# Tuning a minibinder for a FAS1-like dehydratase domain

The target was a FAS1-like dehydratase domain-containing protein from Chloroflexota, possibly just one domain of the full protein. Its binding site centered on a strand running from Tyr14 to Gly17, followed by Pro18, Phe19 and Leu20. Around these lay Lys8, Arg12, Phe55, Ser58, His60 and Thr92.

Target sequence: MNIKYAKKELDREYYSGPFLITEKLIAQFKNLNITKNQSSIFDNNVSSAEICNLFMPSLHKPDIKIEFGNLVFFAGQTMDLLSDVSSGDTLTASTKLSNVYSKTGRSGKMVFIEWKIIFKNQKNEYVSKIKESFVRIET

Starting 67-residue minibinder: MKKFRVEAFREAIVDKETGEILEEPRLLETLEVLVTKEEAFKLAFEVWGKYKDLDGYVYVHHYKVDE

Folding the sequences together gives this model.
Amino acid sequence: MNIKYAKKELDREYYSGPFLITEKLIAQFKNLNITKNQSSIFDNNVSSAEICNLFMPSLHKPDIKIEFGNLVFFAGQTMDLLSDVSSGDTLTASTKLSNVYSKTGRSGKMVFIEWKIIFKNQKNEYVSKIKESFVRIET
Amino acid sequence: MKKFRVEAFREAIVDKETGEILEEPRLLETLEVLVTKEEAFKLAFEVWGKYKDLDGYVYVHHYKVDE
């Protein structure tokens, strides 16, 4: 199906940061994870690279002018955790639109928007790679 | 060399105890420069350094623009 959107944005990179990692920020992140990770049978050892989730709202996602849907929902996230994060680290992110596609489900047509995010540290090492998806529907 | 936009941003300042928004989020500066990708990264860091001592969390976007 042909979805109308600003196709020039596909694979175009947007950079954000620096994001300075402080002891305060790490403490806030750990506090949030203890609250959320209440069902695990394993030790509560969350990778320090998951701190990158705190910066997801600060990333630049351009308006791609999708001509479909009046409601937008978060559709999921996958995350590759590649390096640890410590106080004093400075992270940078690249964000890009990686895919726009449609599916038809029980509720009708859905259009999915996928973003790829890569966080790197000050040594240019990969910290995390994130795929984030949103779905648009019409009511 | 390509044209890059660099935008400096400060997040909202929120009262830690009450949750009240004390200052709204704001765009601090926008620049457009003709530079290499490496120079754009350096400029983004320099712009961040200009504002990093403000109250509130400061970050910078940079990206290529057409023309």
């Amino acid at each position: 199906m042909n979805i109308k959107y600003a196709k020039k944005e596909l694979d175009r990179e947007y950079y954000s940061g620096p994001f300075l990692i402080t002891e305060k920020l790490i403490a806030q992140f750990k506090n949030l994870n203890i609250t959320k990770n209440q069902s695990s049978i394993f030790d509560n050892n969350v990778s320090s690279a998951e701190i990158c989730n705190l910066f997801m709202p600060s990333l630049h996602k351009p308006d791609i002018k999708i001509e479909f849907g009046n409601l937008v929902f978060f559709a999921g996230q996958t995350m590759d955790l590649l390096s640890d994060v410590s106080s004093g680290d400075t992270l940078t992110a690249s964000t890009k639109l990686s895919n726009v596609y449609s599916k038809t489900g029980r509720s009708g047509k859905m259009v999915f928007i996928e973003w790829k995010i890569i966080f790197k540290n000050q040594k240019n090492e990969y910290v995390s790679k994130i795929k984030e998806s949103f779905v648009r529907i019409e009511t | 060399m390509k044209k890059f936009r660099v935008e400096a941003f400060r997040e909202a300042i929120v009262d830690k105890e009450t949750g009240e928004i004390l200052e709204e989020p704001r765009l601090l500066e926008t620049l457009e420069v003709l530079v290499t990708k490496e120079e754009a990264f350096k400029l983004a860091f320099e712009v961040w350094g200009k504002y990093k001592d403000l109250d509130g969390y400061v970050y910078v976007h940079h990206y290529k623009v057409d023309e």

Each variant was compared with the parent sequence, meaning the best design up to that point. All structures and outcomes here were computed from models of the interface, and none was measured.

## 1. Phe45Ile

Phe45Ile, in the binder's first helix, was predicted to strongly disfavor binding to the target. Phe45 had rested against the target's Pro18, and with isoleucine the complex could not be modelled reliably. Aromatic faces pair well with proline rings, so a shorter, branched side chain may have been a poor replacement.

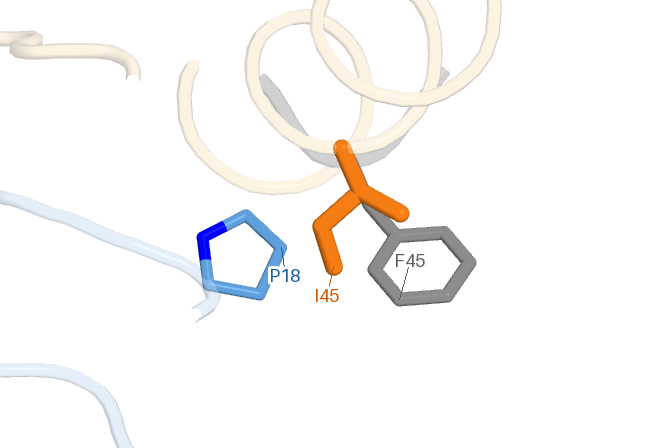
Phe45Ile beside the target's Pro18, with the old side chain in gray, the new one in orange and target residues in blue. Throughout, dashed lines are the polar contacts of just the one model drawn; the text goes by what most predictions agree on, which may be fewer bonds.

## 2. Phe45Tyr, Tyr59Phe and His61Lys

When Phe45Tyr, Tyr59Phe and His61Lys were introduced into the parent sequence, predicted binding was greatly weakened. No dependable binding arrangement emerged. Besides altering the ring beside Pro18, the variant changed the binder's third strand, where Tyr59 had lain against the target's Phe19 and Ser58. Nearby, His61 had contacted the target's Ser16 and His60 and hydrogen-bonded to the Ser58 backbone. Any of these changes could have been responsible.

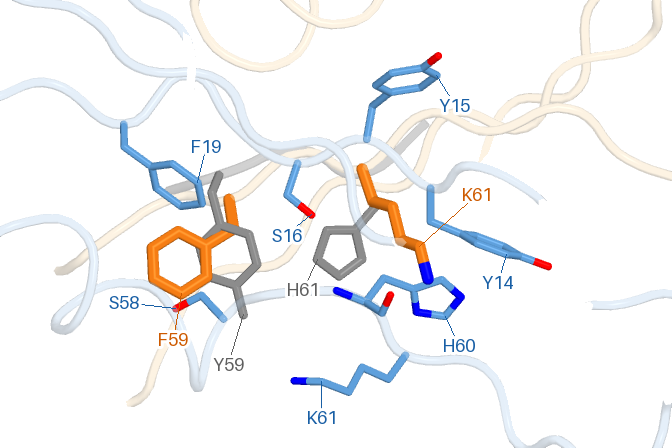
His61Lys and Tyr59Phe laid onto the parent's pose, near the target's Ser16, Phe19, Ser58 and His60.

## 3. Tyr59Phe, Tyr63Gly and Asp66Lys

My read on Tyr59Phe, Tyr63Gly and Asp66Lys: probably a large loss in predicted affinity. The binder's placement was again uncertain. Glycine removed the ring that had met the target's Tyr14 and His60, while lysine reversed the charge that had formed salt bridges with its Lys8 and Arg12. Both seem more disruptive than losing the Tyr59 hydroxyl, though the effects were not separated.

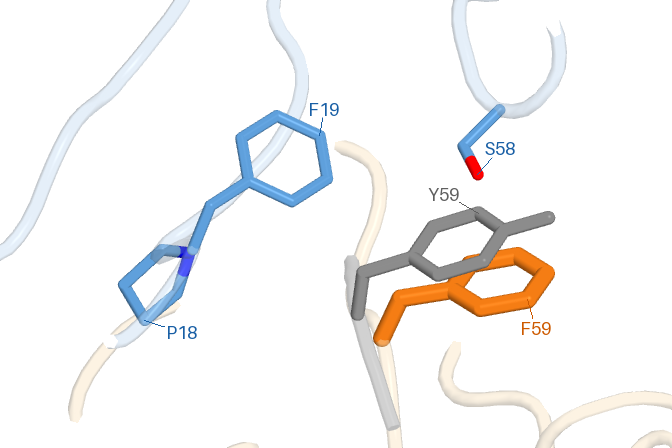
Tyr59Phe laid onto the parent's pose, near the target's Pro18, Phe19 and Ser58.

## 4. Tyr57Leu, Val60Thr and His62Tyr

Together, Tyr57Leu, Val60Thr and His62Tyr were predicted to favor binding. Tyr57 had only grazed the target's Phe19 and Phe55, whereas leucine settled against Phe55. Thr60 kept valine's backbone pairing with the target's Gly17 and added a hydrogen bond to that backbone, as its hydroxyl allows. Tyr62 preserved the backbone bond and packing with the target's Tyr15.

Elsewhere, the binder's Tyr59 gained contact with Gly17, and its Phe41 lost contact with Tyr15. No single substitution could take the credit, and all three were carried forward.

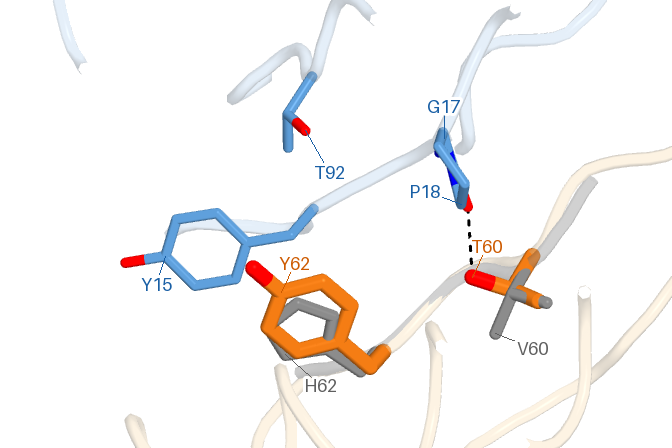
Val60Thr and His62Tyr alongside the target's Tyr15, Gly17, Pro18 and Thr92.

## 5. Ala12Pro

With Ala12Pro in the parent sequence, modelled binding was much weaker, and the complex became unreliable. Ala12 sat in a binder loop with no lasting target contact, so lost contacts did not explain this. Proline restricts the backbone and may have distorted the loop.

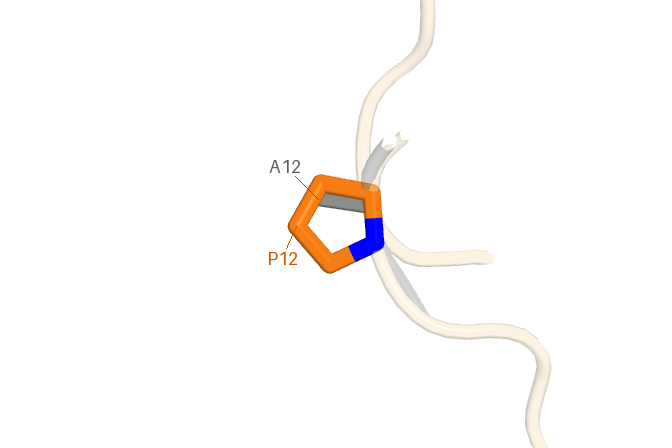
Ala12Pro laid onto the parent's pose, with no target residue close enough to draw.

## 6. Lys37Arg, Phe41Leu and Val58Thr

For Lys37Arg, Phe41Leu and Val58Thr, the prediction was a large drop in affinity, with no trustworthy pose. In the binder's helix, Lys37 had packed against and hydrogen-bonded to the target's Tyr15, while Phe41 only brushed Thr92. Val58, on the third strand, scarcely reached Pro18. Arginine's bulkier tip or threonine's polarity might have been unwelcome, but the cause stayed unresolved.

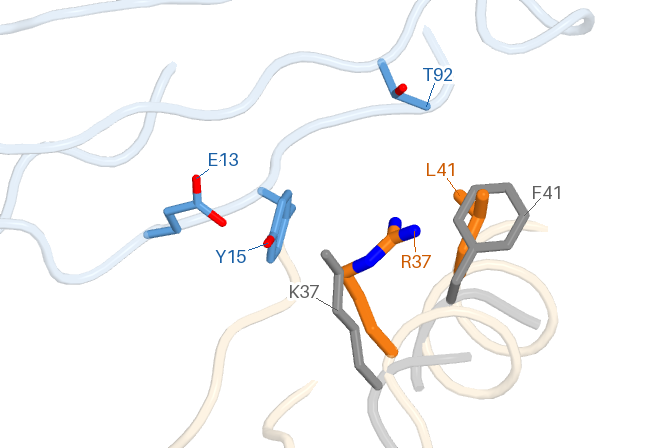
Lys37Arg and Phe41Leu near the target's Glu13, Tyr15 and Thr92.

## 7. Phe45Val, His61Leu and Tyr62Thr

Phe45Val, His61Leu and Tyr62Thr were computed to strongly disfavor binding. Val45 hardly reached the target's Pro18. Leu61 lay against the target's Tyr14 and His60 but gave up the Ser16 contact and the hydrogen bond to Ser58. Thr62 kept its backbone bond to Tyr15 without the packing.

The binder's Tyr63 also lost the target's His60, and Asp66 lost its salt bridge to Lys8, although Phe41 regained Tyr15. Removing three rings at once appeared to loosen the whole interface.

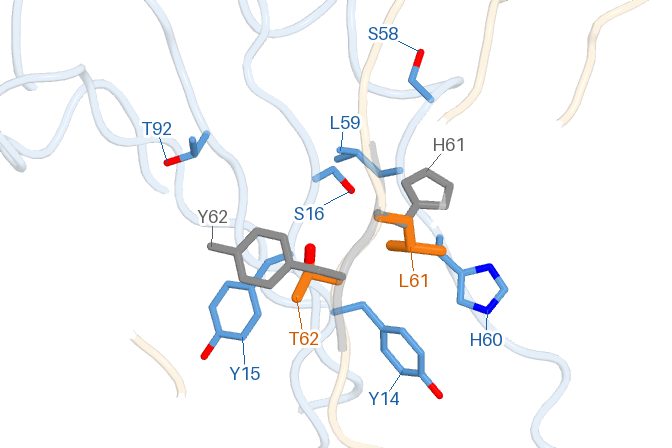
His61Leu and Tyr62Thr near the target's Tyr14, Tyr15, Ser16, Ser58 and His60.

## 8. Glu11Asp

When Glu11Asp was introduced, predicted binding improved. This binder loop residue hydrogen-bonded to the target's Ser58 both before and after, so the contacts offered no clear explanation. The shorter aspartate may have made that bond with less flexibility to give up. It joined the parent sequence.

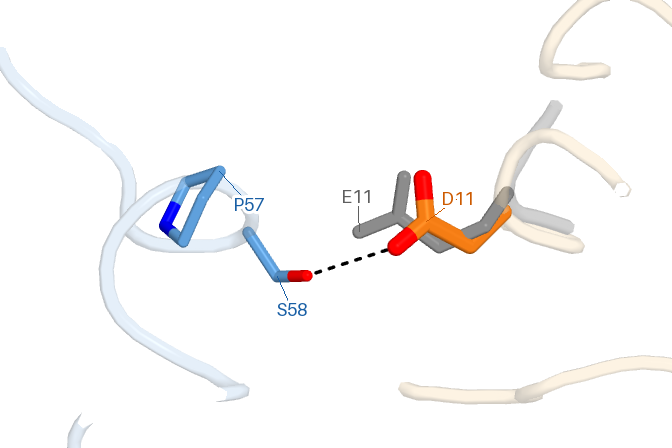
Glu11Asp next to the target's Pro57 and Ser58.

## 9. Leu31Lys

My read on Leu31Lys: probably a loss in modelled affinity. Neither residue made steady contact with the target from this spot on the binder's second strand. Any effect was presumably indirect, perhaps through the binder's own packing or charge.

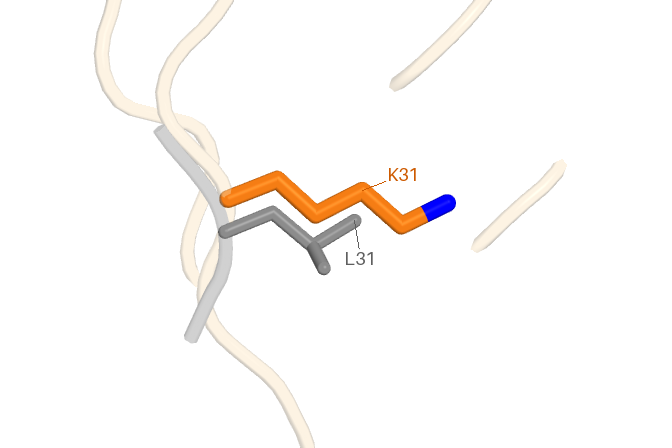
Leu31Lys, with no target residue near enough to be shown.

## 10. Phe41Glu

Phe41Glu, in the binder's helix, was predicted to favor binding. Like phenylalanine, glutamate only skimmed the target's Thr92. The differences appeared nearby, where the binder's Phe45 now met Thr92 and its Tyr62 met Ser16. Replacing the bulky ring may have let these neighbors settle closer. Glu41 was carried forward.

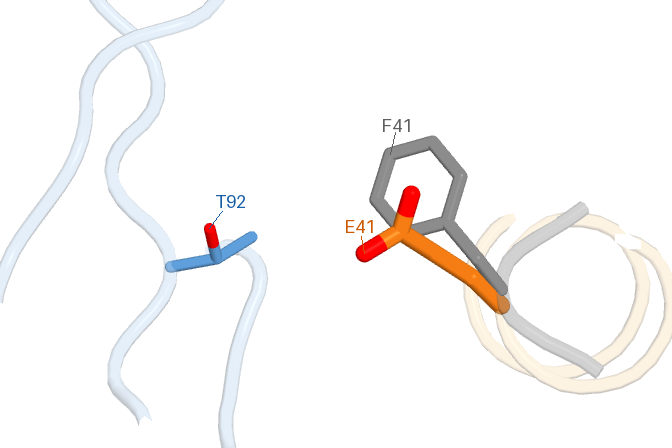
Phe41Glu beside the target's Thr92.

## 11. Lys37Arg, Leu57Val and Asp66Glu

Adding Lys37Arg, Leu57Val and Asp66Glu to the parent sequence sharply weakened predicted binding. Arg37 still lay against the target's Tyr15, but the shorter Val57 lost Phe55. Glu66 kept the negative charge, yet lost the salt bridges to Lys8 and Arg12 and only grazed the latter.

The binder's Asp11 also lost its bond to Ser58, and Tyr59 left Gly17 and Phe19, while Phe45 gained Gly17. Side-chain length seemed to matter at both ends of the third strand.

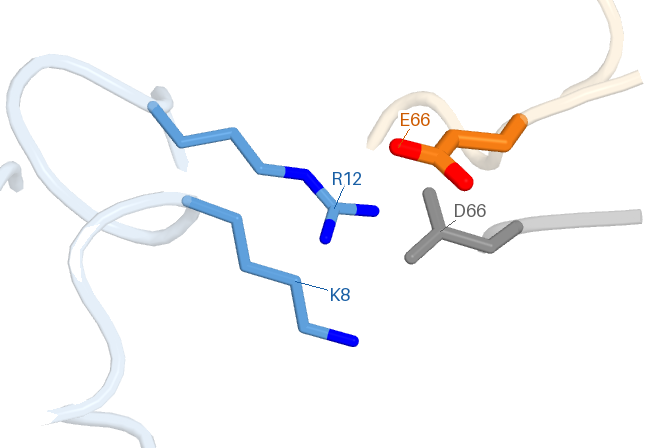
Asp66Glu near the target's Lys8 and Arg12.

## 12. Glu23Gly, Thr60Val and Asp66Glu

Glu23Gly, Thr60Val and Asp66Glu probably cost affinity, according to the prediction. Binder position 23, in a loop, had no steady target contact either way. Val60 retained backbone pairing with the target's Gly17 but lost threonine's extra hydrogen bond, and the binder's Tyr59 slipped off Gly17 too. Glu66 again failed to make aspartate's salt bridges. These lost polar contacts plausibly contributed, though none was tested alone.

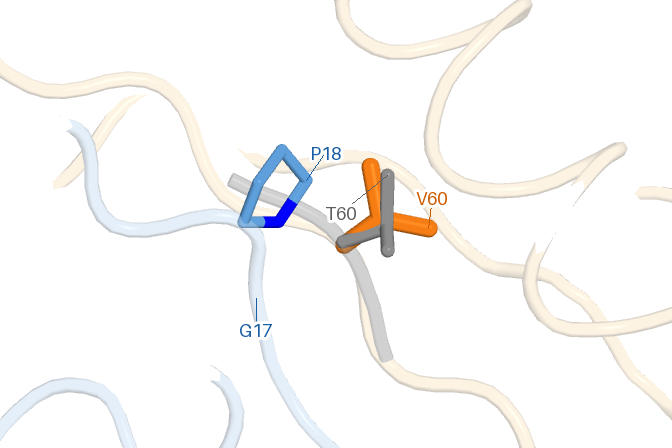
Thr60Val beside the target's Gly17 and Pro18.

## 13. Thr60Tyr, His61Tyr and Tyr63Glu

Thr60Tyr, His61Tyr and Tyr63Glu were expected to heavily disfavor binding, and the model gave no credible arrangement. Large rings replaced the binder residues that had hydrogen-bonded to the backbone of the target's Gly17 and Ser58, possibly crowding the strand. Glutamate also put a charge where Tyr63 had covered the target's Tyr14 and His60.

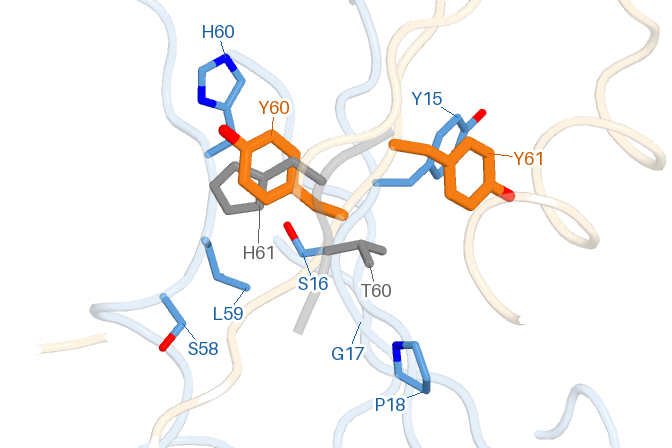
Thr60Tyr and His61Tyr laid onto the parent's pose, near the target's Ser16, Gly17, Pro18, Ser58 and His60.

## 14. Tyr63Phe

When Tyr63Phe was introduced, predicted binding was essentially unchanged. Phenylalanine made the same contacts with the target's Tyr14 and His60, although the binder's Tyr62 lost Ser16. The ring therefore seemed to matter more than its hydroxyl. The parent sequence kept tyrosine.

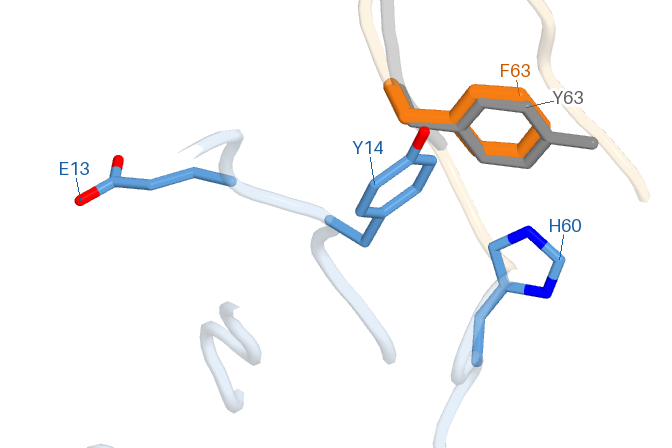
Tyr63Phe near the target's Glu13, Tyr14 and His60.

## 15. Tyr62Thr

My read on Tyr62Thr: probably a loss in computed affinity. Threonine kept the backbone bond to the target's Tyr15 but lost the packing against Tyr15 and Ser16. The binder's Trp48 gained a hydrogen bond to the Pro18 backbone and Leu57 reached Phe19, apparently without compensating. Tested alone, this substitution suggested that the ring at 62 contributed beyond strand pairing.

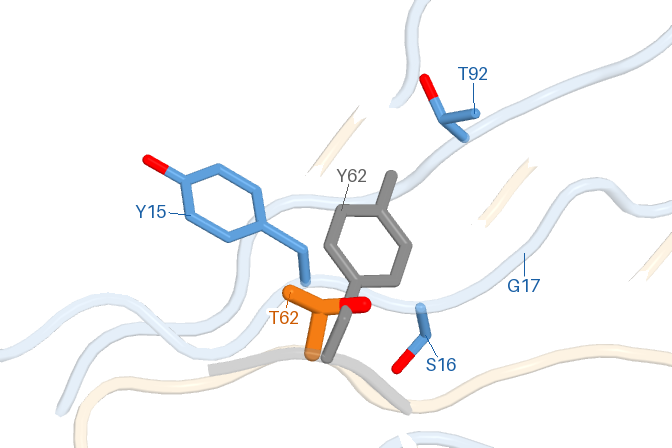
Tyr62Thr near the target's Tyr15, Ser16, Gly17 and Thr92.

## 16. Tyr59Gln, Thr60Ser and Tyr62Gln

Tyr59Gln, Thr60Ser and Tyr62Gln were predicted to strongly disfavor binding, leaving the binder's position in doubt. Flexible glutamines replaced the rings that had covered the target's Gly17, Phe19 and Ser58, and its Tyr15 and Ser16. Serine kept a hydroxyl at 60 but lacked threonine's strand-favoring branch. Both packing and strand shape may have suffered.

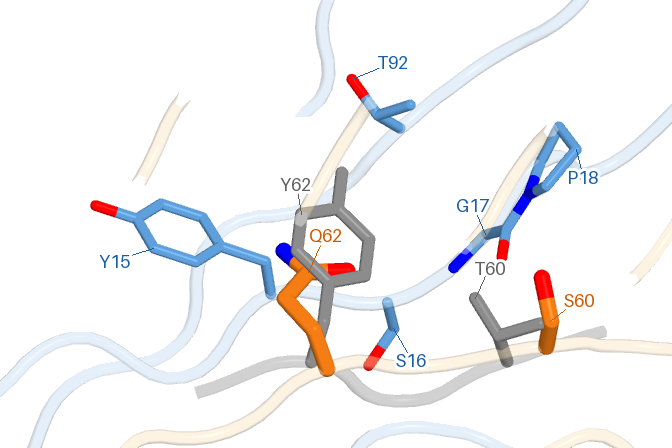
Tyr62Gln and Thr60Ser laid onto the parent's pose, near the target's Tyr15, Ser16, Gly17 and Pro18.

## What this target wants from a binder

The best design was variant 10, carrying Glu11Asp, Phe41Glu, Tyr57Leu, Val60Thr and His62Tyr. It was predicted to bind far better than the starting design, with a confidently modelled interface.

Final sequence: MKKFRVEAFRDAIVDKETGEILEEPRLLETLEVLVTKEEAEKLAFEVWGKYKDLDGLVYTHYYKVDE

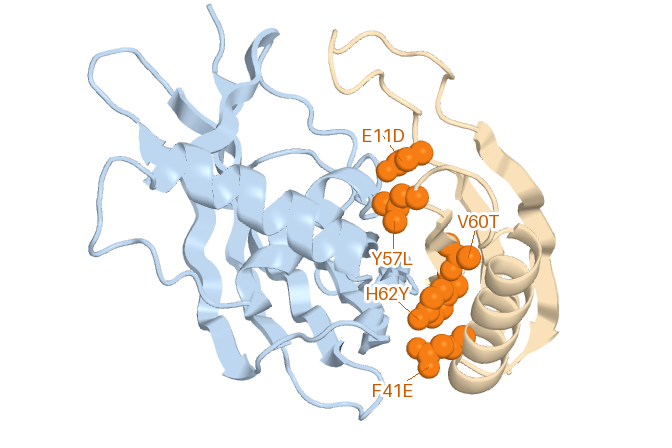
The final complex, with the target in pale blue, the binder in pale orange and side chains that differ from the start as orange spheres.

The predictions favored a binder strand paired with the target's Tyr15 and Gly17 and lined with rings. Tyr62 covered Tyr15 and Ser16, while either tyrosine or phenylalanine at 63 suited Tyr14 and His60. The best design also used Tyr59 against Phe19, His61 and Thr60 for hydrogen bonds to the target's backbone, and Leu57 against Phe55, though these were only changed in combinations.

From the binder's helix, Phe45 and Trp48 met the target's Pro18 and Lys37 met Tyr15, while glutamate outperformed phenylalanine at 41. Short acidic side chains were favored in the loops, with Asp11 facing Ser58 and Asp66 bridging Lys8 and Arg12.

The predictions argued against small branched residues at binder positions 45 and 62, and against variants that stripped rings from the strand or lengthened or reversed the charge at 66. Proline at 12 and lysine at 31 were also disfavored, even though neither position held a steady contact with the target.